Biochemist: A tyrosine sits midway along a helical face of our target, a Thermus hydrolase, and we start with a 63-residue minibinder against that face.

The target reads: MVYLLDLSGVYCEPVEPRLLRLLAEESGEPVFYLSEAFYALLPRLKAEGAQALEALFPGASRLYPKAFRPRGLAFPEPFHLVSDLPPPEGVLAYHAPDKLEALALALEALGLAPGEAVYWDDNPLWVERARGLGVRAELFLP

The starting binder reads: MAMTIKEQYEKYFKPYGGGFYENYKNGDMPDEAYEALRALSNEQLKEFIELIKEDYEERLRRR

A model of the two together, with the target as the first chain:
Amino acid sequence: MVYLLDLSGVYCEPVEPRLLRLLAEESGEPVFYLSEAFYALLPRLKAEGAQALEALFPGASRLYPKAFRPRGLAFPEPFHLVSDLPPPEGVLAYHAPDKLEALALALEALGLAPGEAVYWDDNPLWVERARGLGVRAELFLP
Amino acid sequence: MAMTIKEQYEKYFKPYGGGFYENYKNGDMPDEAYEALRALSNEQLKEFIELIKEDYEERLRRR
């Protein structure tokens, strides 16, 4: 059985809130402003990567890799990572800005039908959406 | 005629602005807003972000 793991929230601790905290600590900007600005740049971040963060302040892109903290759990093998966020250097993941496109990329690359992999996500909405594609998606409870 | 960055902000972001919890919880924005923001150049994104900052500064003055 092949496992597909969401990078953020399964393999790693949730990346987006950790990144927002790092940005707030580095900039000293009000959290409410940064949260609004972060959501505005999120589509660009998913599509283009850490460079999009430079719209917030010079050097913000350097914080991106620090947002990826592995949980350190033992996962069933073989497993592969799926992410709508571009993986940082040293992390191998199937990536597309849309989570379902990232899942489809992983299945195609691995030569698997949707029912031949188990997908873990900590967000129930993505579990439901993945099930709509015929994937054996399960809610990950850390 | 293409919309200005200010017009895009008013149409796609401002009605959904302050949605930190909703966007975080769902991981995305509505498709139309997502596509508009994804299409911005880096310079246009900076301009968009400045509009957000101005709006927050105005809100703070009214509190």

Structural biologist: Bear in mind that every structure and outcome here comes from computation, not experiment. Each variant is compared with the baseline, the best design so far.

Biochemist: I'm tempted to drop the binder swap I52→W. Would I miss a better binder?

Structural biologist: No, drop it; predicted binding declines. I52, in the binder's fourth helix, rests against target Y33 and E36. With tryptophan there is no reliable placement of the binder, perhaps because the ring is too bulky.

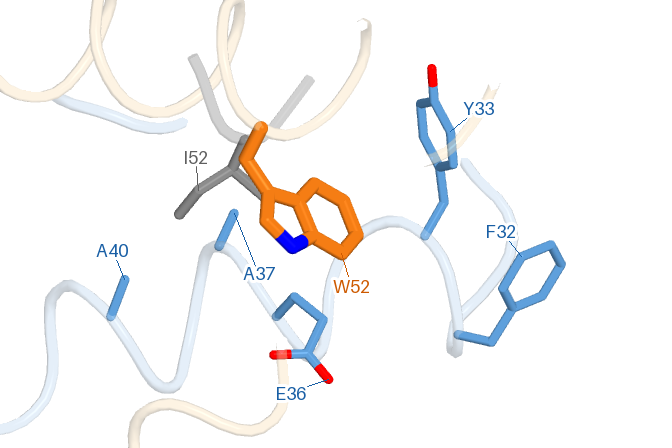
I52→W near target F32, Y33, E36, A37 and A40, with the old side chain gray, the new orange and target residues blue. Here and below, any dashes link polar atoms that lie close in one sampled model; the text counts only contacts that most of the models share.

Biochemist: Imagine a variant differing only by N23→V. How would its affinity compare?

Structural biologist: Predicted affinity is comparable, so the baseline stays. Binder N23, in helix 2, has no lasting target contact. The valine variant's pose is uncertain, so the contacts explain little.

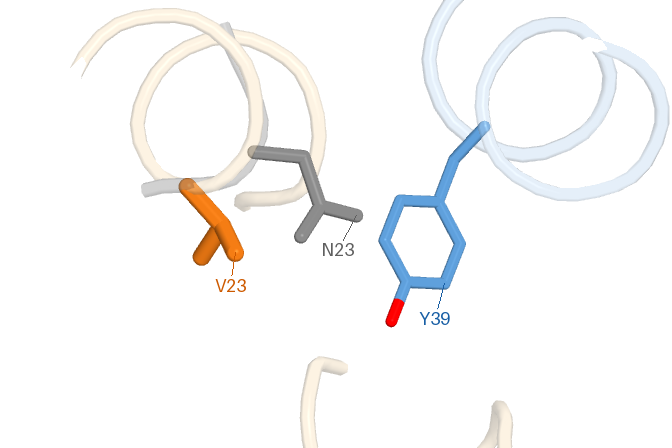
N23→V, shown with target Y39.

Biochemist: What's the effect of combining Y21→A, Y24→F, D28→I and N42→Q?

Structural biologist: Positive, and predicted to be strongly so; this becomes the baseline. In helix 2, binder Y21 has no stable contact, whereas alanine nestles against target S35 and Y39 and hydrogen-bonds through its backbone to E36. Binder Y24 meets only target Y39, while phenylalanine also reaches L42 and P43. Plausibly the small alanine lets the helix approach, and a ring without a hydroxyl suits that nonpolar patch.

In helix 4, binder Q42 keeps asparagine's hydrogen bond to target R44, adds bonds to the backbone of Q51 and A52, and leans on A52. Binder loop position 28 makes no steady contact either way. Elsewhere, binder K25 gains a salt bridge to target E16 and contact with Y39, and binder R38 meets target P43. No single swap can take the credit.

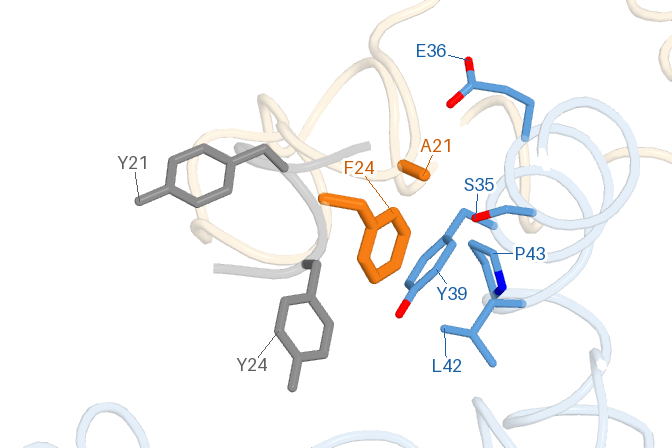
Y24→F and Y21→A with target S35, E36, Y39, L42 and P43, the old binder overlaid on the new pose.

Biochemist: Is N26→Q with L45→S a neutral change?

Structural biologist: No, it's predicted to be beneficial, and both carry forward. Binder L45, in helix 4, lies against target L41, R44 and A55; serine trades that packing for a hydrogen bond to R44. Binder Q42 shifts from target A52 to A55, while binder position 26 has no consistent contact before or after. A small polar group may suit the arginine's surroundings, though the swaps aren't separated.

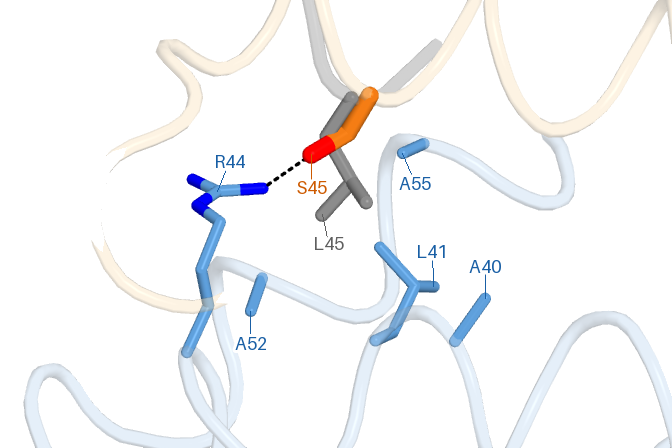
L45→S among target A40, L41, R44, A52 and A55.

Biochemist: Does F13→K enhance binding?

Structural biologist: Yes, it enhances modelled binding and joins the baseline. In helix 1, binder F13 touches target E36, while lysine finds no regular partner. The backbone of binder G27 gains a hydrogen bond to target R129. A positive charge near the glutamate might help, but no salt bridge appears to support that.

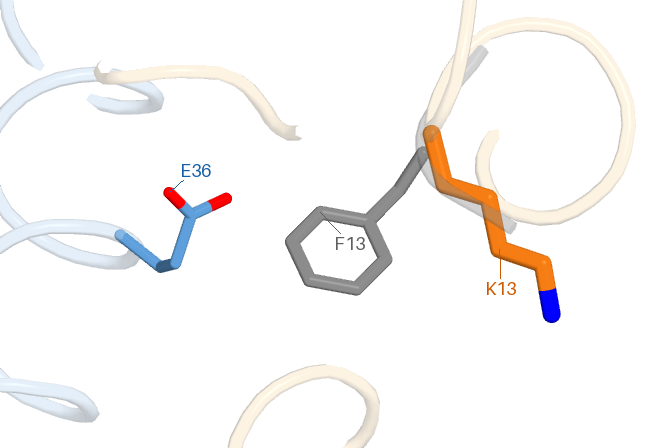
F13→K, shown with target E36.

Biochemist: Could you help me understand how K53→R affects recognition of the target?

Structural biologist: Predicted recognition looks essentially the same, so lysine stays. From helix 4, either residue forms a salt bridge with target E29 and lies against Y33, suggesting that either long, positive side chain serves.

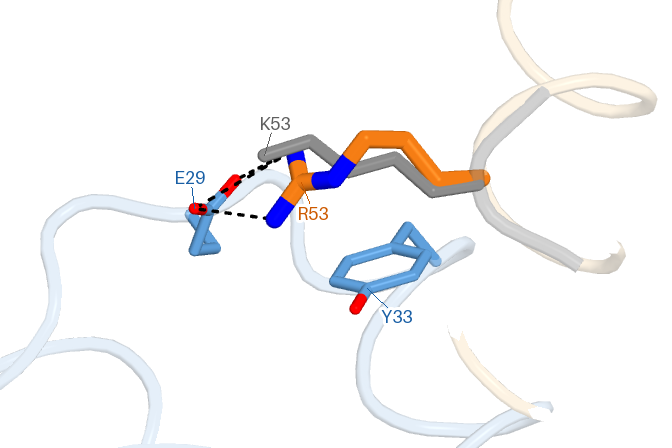
K53→R beside target E29 and Y33.

Biochemist: Would I miss a better binder by dropping G19→I with F24→R?

Structural biologist: No, computed binding declines sharply. Binder loop residue G19 only grazes target E36, while binder F24 covers target Y39, L42 and P43. The variant has no dependable pose. A charge on that nonpolar patch could be costly, as could losing glycine's flexibility.

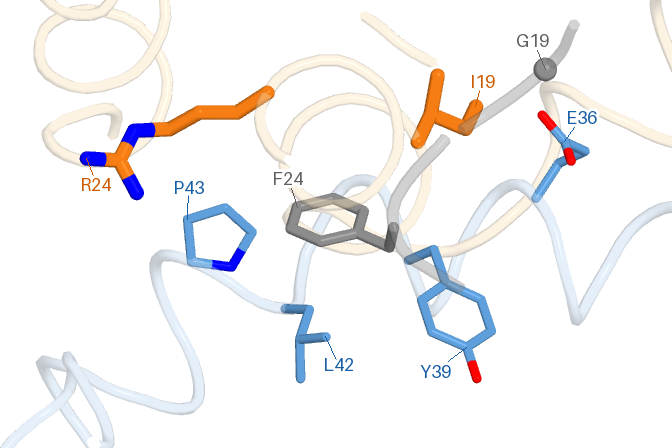
F24→R and G19→I overlaid on the baseline pose, with target E36, Y39, L42 and P43.

Biochemist: Suppose the only differences are F24→M and I52→D. How does affinity compare?

Structural biologist: It's predicted to be far lower. Binder F24 normally sits on target Y39, L42 and P43, and binder I52 on target Y33 and E36; the variant can't be placed with confidence. Methionine lacks the flat ring, and aspartate may repel target E36, so either could contribute.

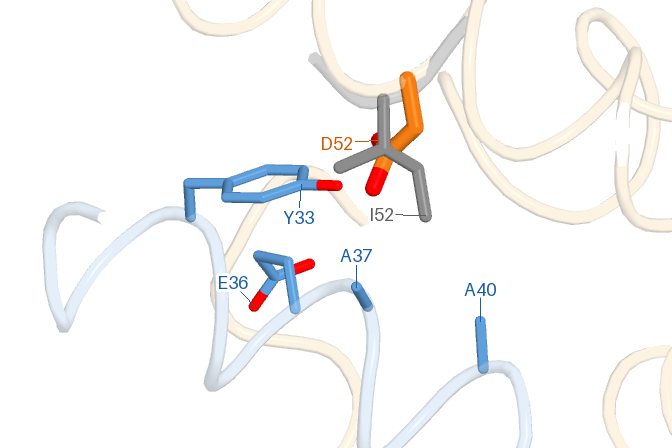
I52→D overlaid on the baseline pose, with target Y33, E36, A37 and A40.

Biochemist: What do Q42→G and K53→R do to binding?

Structural biologist: Neutral, by prediction, so neither is kept. Binder Q42 hydrogen-bonds to target R44 and the Q51 backbone and touches A55; glycine merely brushes R44 and A55. Binder R53 preserves lysine's contacts with target E29 and Y33. The contacts don't explain why the lost bonds cost so little.

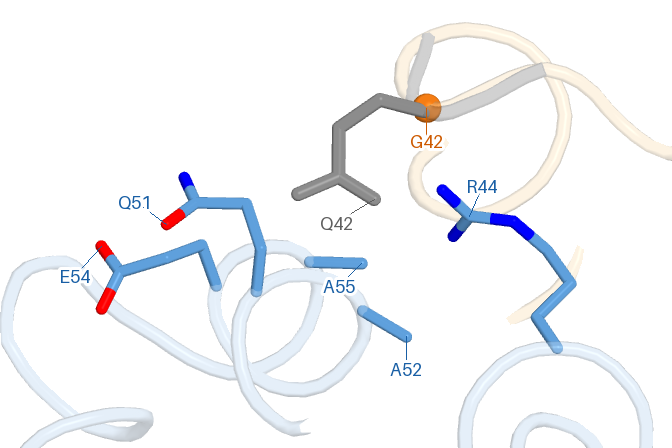
Q42→G with target R44, Q51, A52, E54 and A55.

Biochemist: Is the combination R38→A, S45→L, F48→L and K53→R neutral?

Structural biologist: No, it's predicted to be very detrimental. In helix 3, binder A38 keeps arginine's contact with target P43 but loses A47. Binder L45 regains packing on target L41, R44 and A55 at the expense of serine's hydrogen bond. Binder L48 scarcely reaches target A40, which phenylalanine covers, while binder R53 adds a hydrogen bond to target Y33.

Elsewhere, binder I49 gains target L56, but binder L37 loses target A40, and binder Q42 loses target R44 and A55. Uncovering the small alanine at target position 40 may matter, though the blame can't be divided.

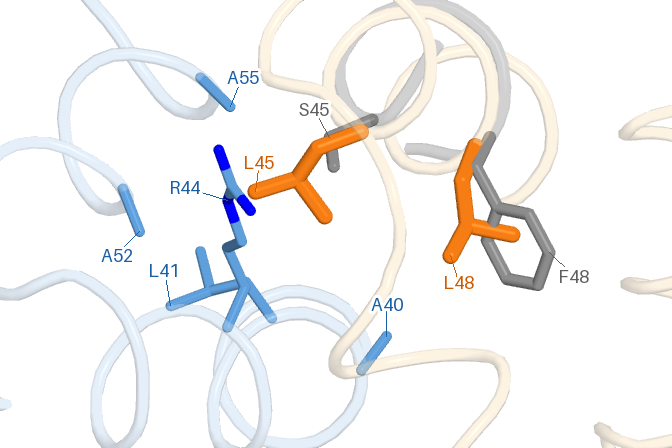
S45→L and F48→L with target A40, L41, R44, A52 and A55.

Biochemist: Does Q42→G alone enhance binding?

Structural biologist: No, expected binding is about the same, and glutamine stays. Its hydrogen bonds to target R44 and Q51 again give way to glancing contact with R44 and A55. That side chain seems dispensable in this baseline.

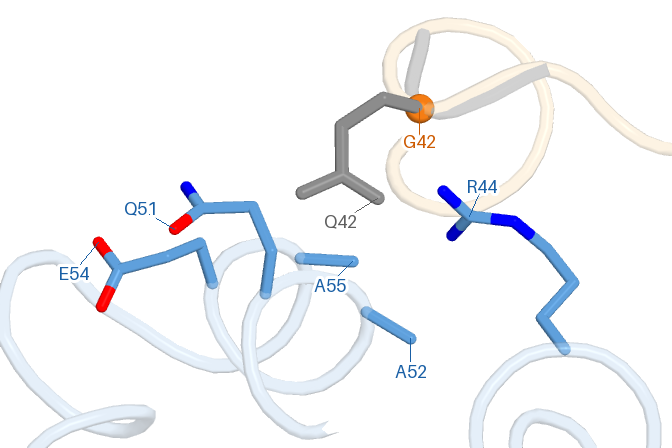
Q42→G near target R44, Q51, A52, E54 and A55.

Biochemist: I wonder how K25→R with L37→E affects recognition.

Structural biologist: Modelled recognition suffers badly. Binder K25 rests on target Y39, whereas arginine only skims it and S35. Binder L37, in helix 3, covers target A40 and P43; glutamate retains only P43. Binder F24 also loses target P43, and binder G27 its bond to target R129. A carboxylate probably suits this nonpolar surface poorly, but the arginine may contribute too.

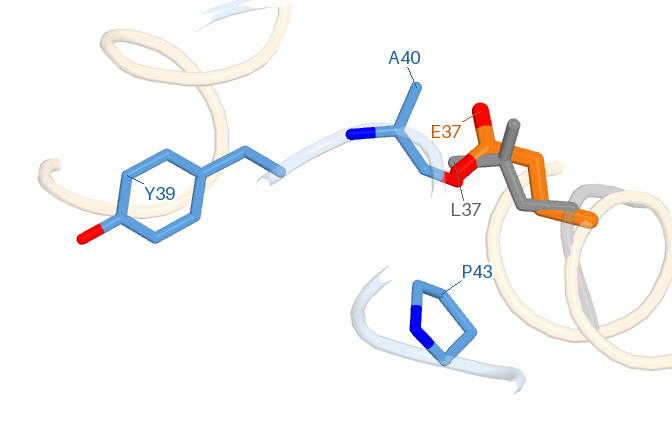
L37→E with target Y39, A40 and P43.

Biochemist: If I leave out Q42→E with K53→V, do I miss an improvement?

Structural biologist: No, predicted binding falls steeply. In the baseline, binder Q42 bonds to target R44 and Q51, and binder K53 pairs with target E29; the variant has no trustworthy pose. Since glycine is tolerated at binder position 42, I suspect valine's inability to form the salt bridge, or glutamate's added charge.

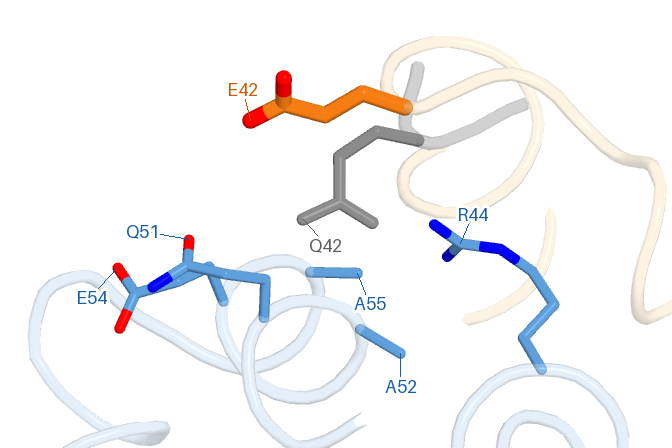
Q42→E overlaid on the baseline pose, with target R44, Q51, A52, E54 and A55.

Biochemist: Imagine changing only I52→H. How would affinity compare?

Structural biologist: Computed affinity is much lower. Isoleucine's fit against target Y33 and E36 gives way to an uncertain pose. Taken with tryptophan and aspartate, this suggests a preference for a compact aliphatic side chain.

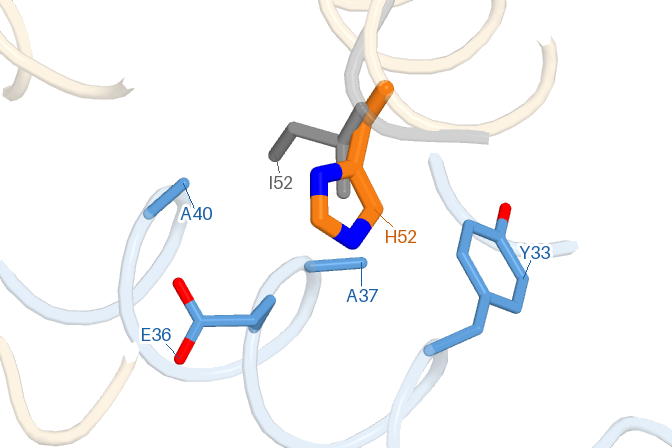
I52→H overlaid on the baseline pose, with target Y33, E36, A37 and A40.

Biochemist: What's your verdict on F24→H, Q26→M, R38→I and L40→F together?

Structural biologist: Negative, with a large predicted loss. In the baseline, binder F24 covers the target's Y39 patch, binder Q26 grazes target L125, binder R38 meets target P43 and A47, and the backbone of binder L40 bonds to target R44. No convincing pose emerges afterwards. Histidine may be too polar for the patch, but its effect isn't isolated.

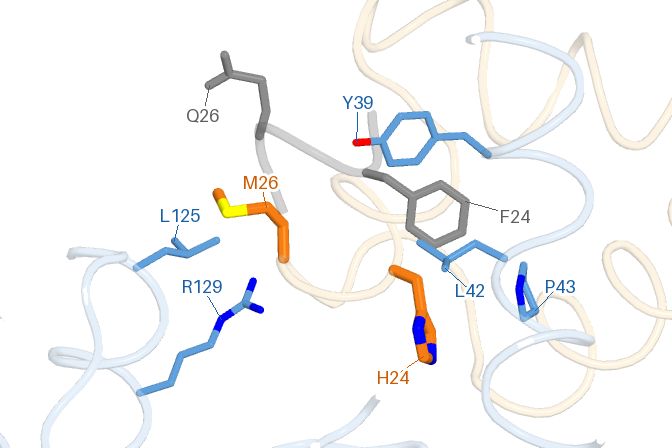
F24→H and Q26→M overlaid on the baseline pose, with target Y39, L42, P43, L125 and R129.

Biochemist: Is K25→I with L40→R neutral for binding?

Structural biologist: No, it's expected to be highly detrimental. Binder K25 ordinarily lies along target Y39, and binder loop residue L40 makes that backbone bond to target R44. The variant's placement is unresolved. Its arginine might repel the target's, or the branched isoleucine might fit helix 2 poorly.

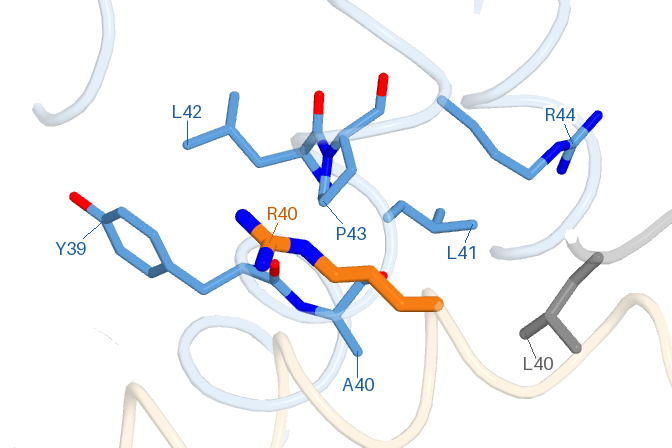
L40→R overlaid on the baseline pose, with target residues Y39 through R44.

Biochemist: Which design comes out best overall?

Structural biologist: The one carrying F13→K, Y21→A, Y24→F, N26→Q, D28→I, N42→Q and L45→S. It has a confidently modelled interface and is predicted to bind far better than the start.

Its sequence is: MAMTIKEQYEKYKKPYGGGFAENFKQGIMPDEAYEALRALSQEQSKEFIELIKEDYEERLRRR

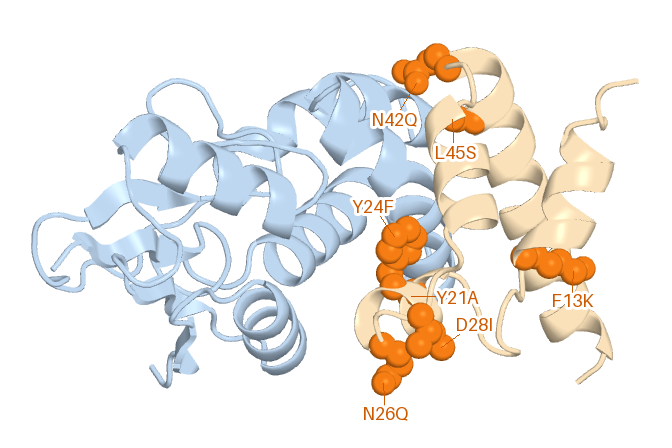
The whole final complex, with the target pale blue, the binder pale orange and side chains that differ from the start as orange spheres.

Biochemist: So what does this target want from a binder?

Structural biologist: The predictions favor nonpolar cover for target Y39, A40, L42 and P43, supplied by the binder's aromatic F20, F24, Y34 and F48, aliphatic L37 and small A21. They favor isoleucine at binder position 52 against target Y33 and E36, and lysine or arginine at binder position 53 opposite target E29. Target R44 takes hydrogen bonds from binder S45 and the binder's L40 backbone, while binder Q42 seems optional. At binder position 13, lysine is preferred to phenylalanine.

They argue against tryptophan or histidine at binder position 52. More tentatively, because those swaps come in groups, they disfavor charges at binder positions 24, 37, 40 and 52, replacing binder F24, K25, R38 or F48, and removing the positive charge that faces target E29.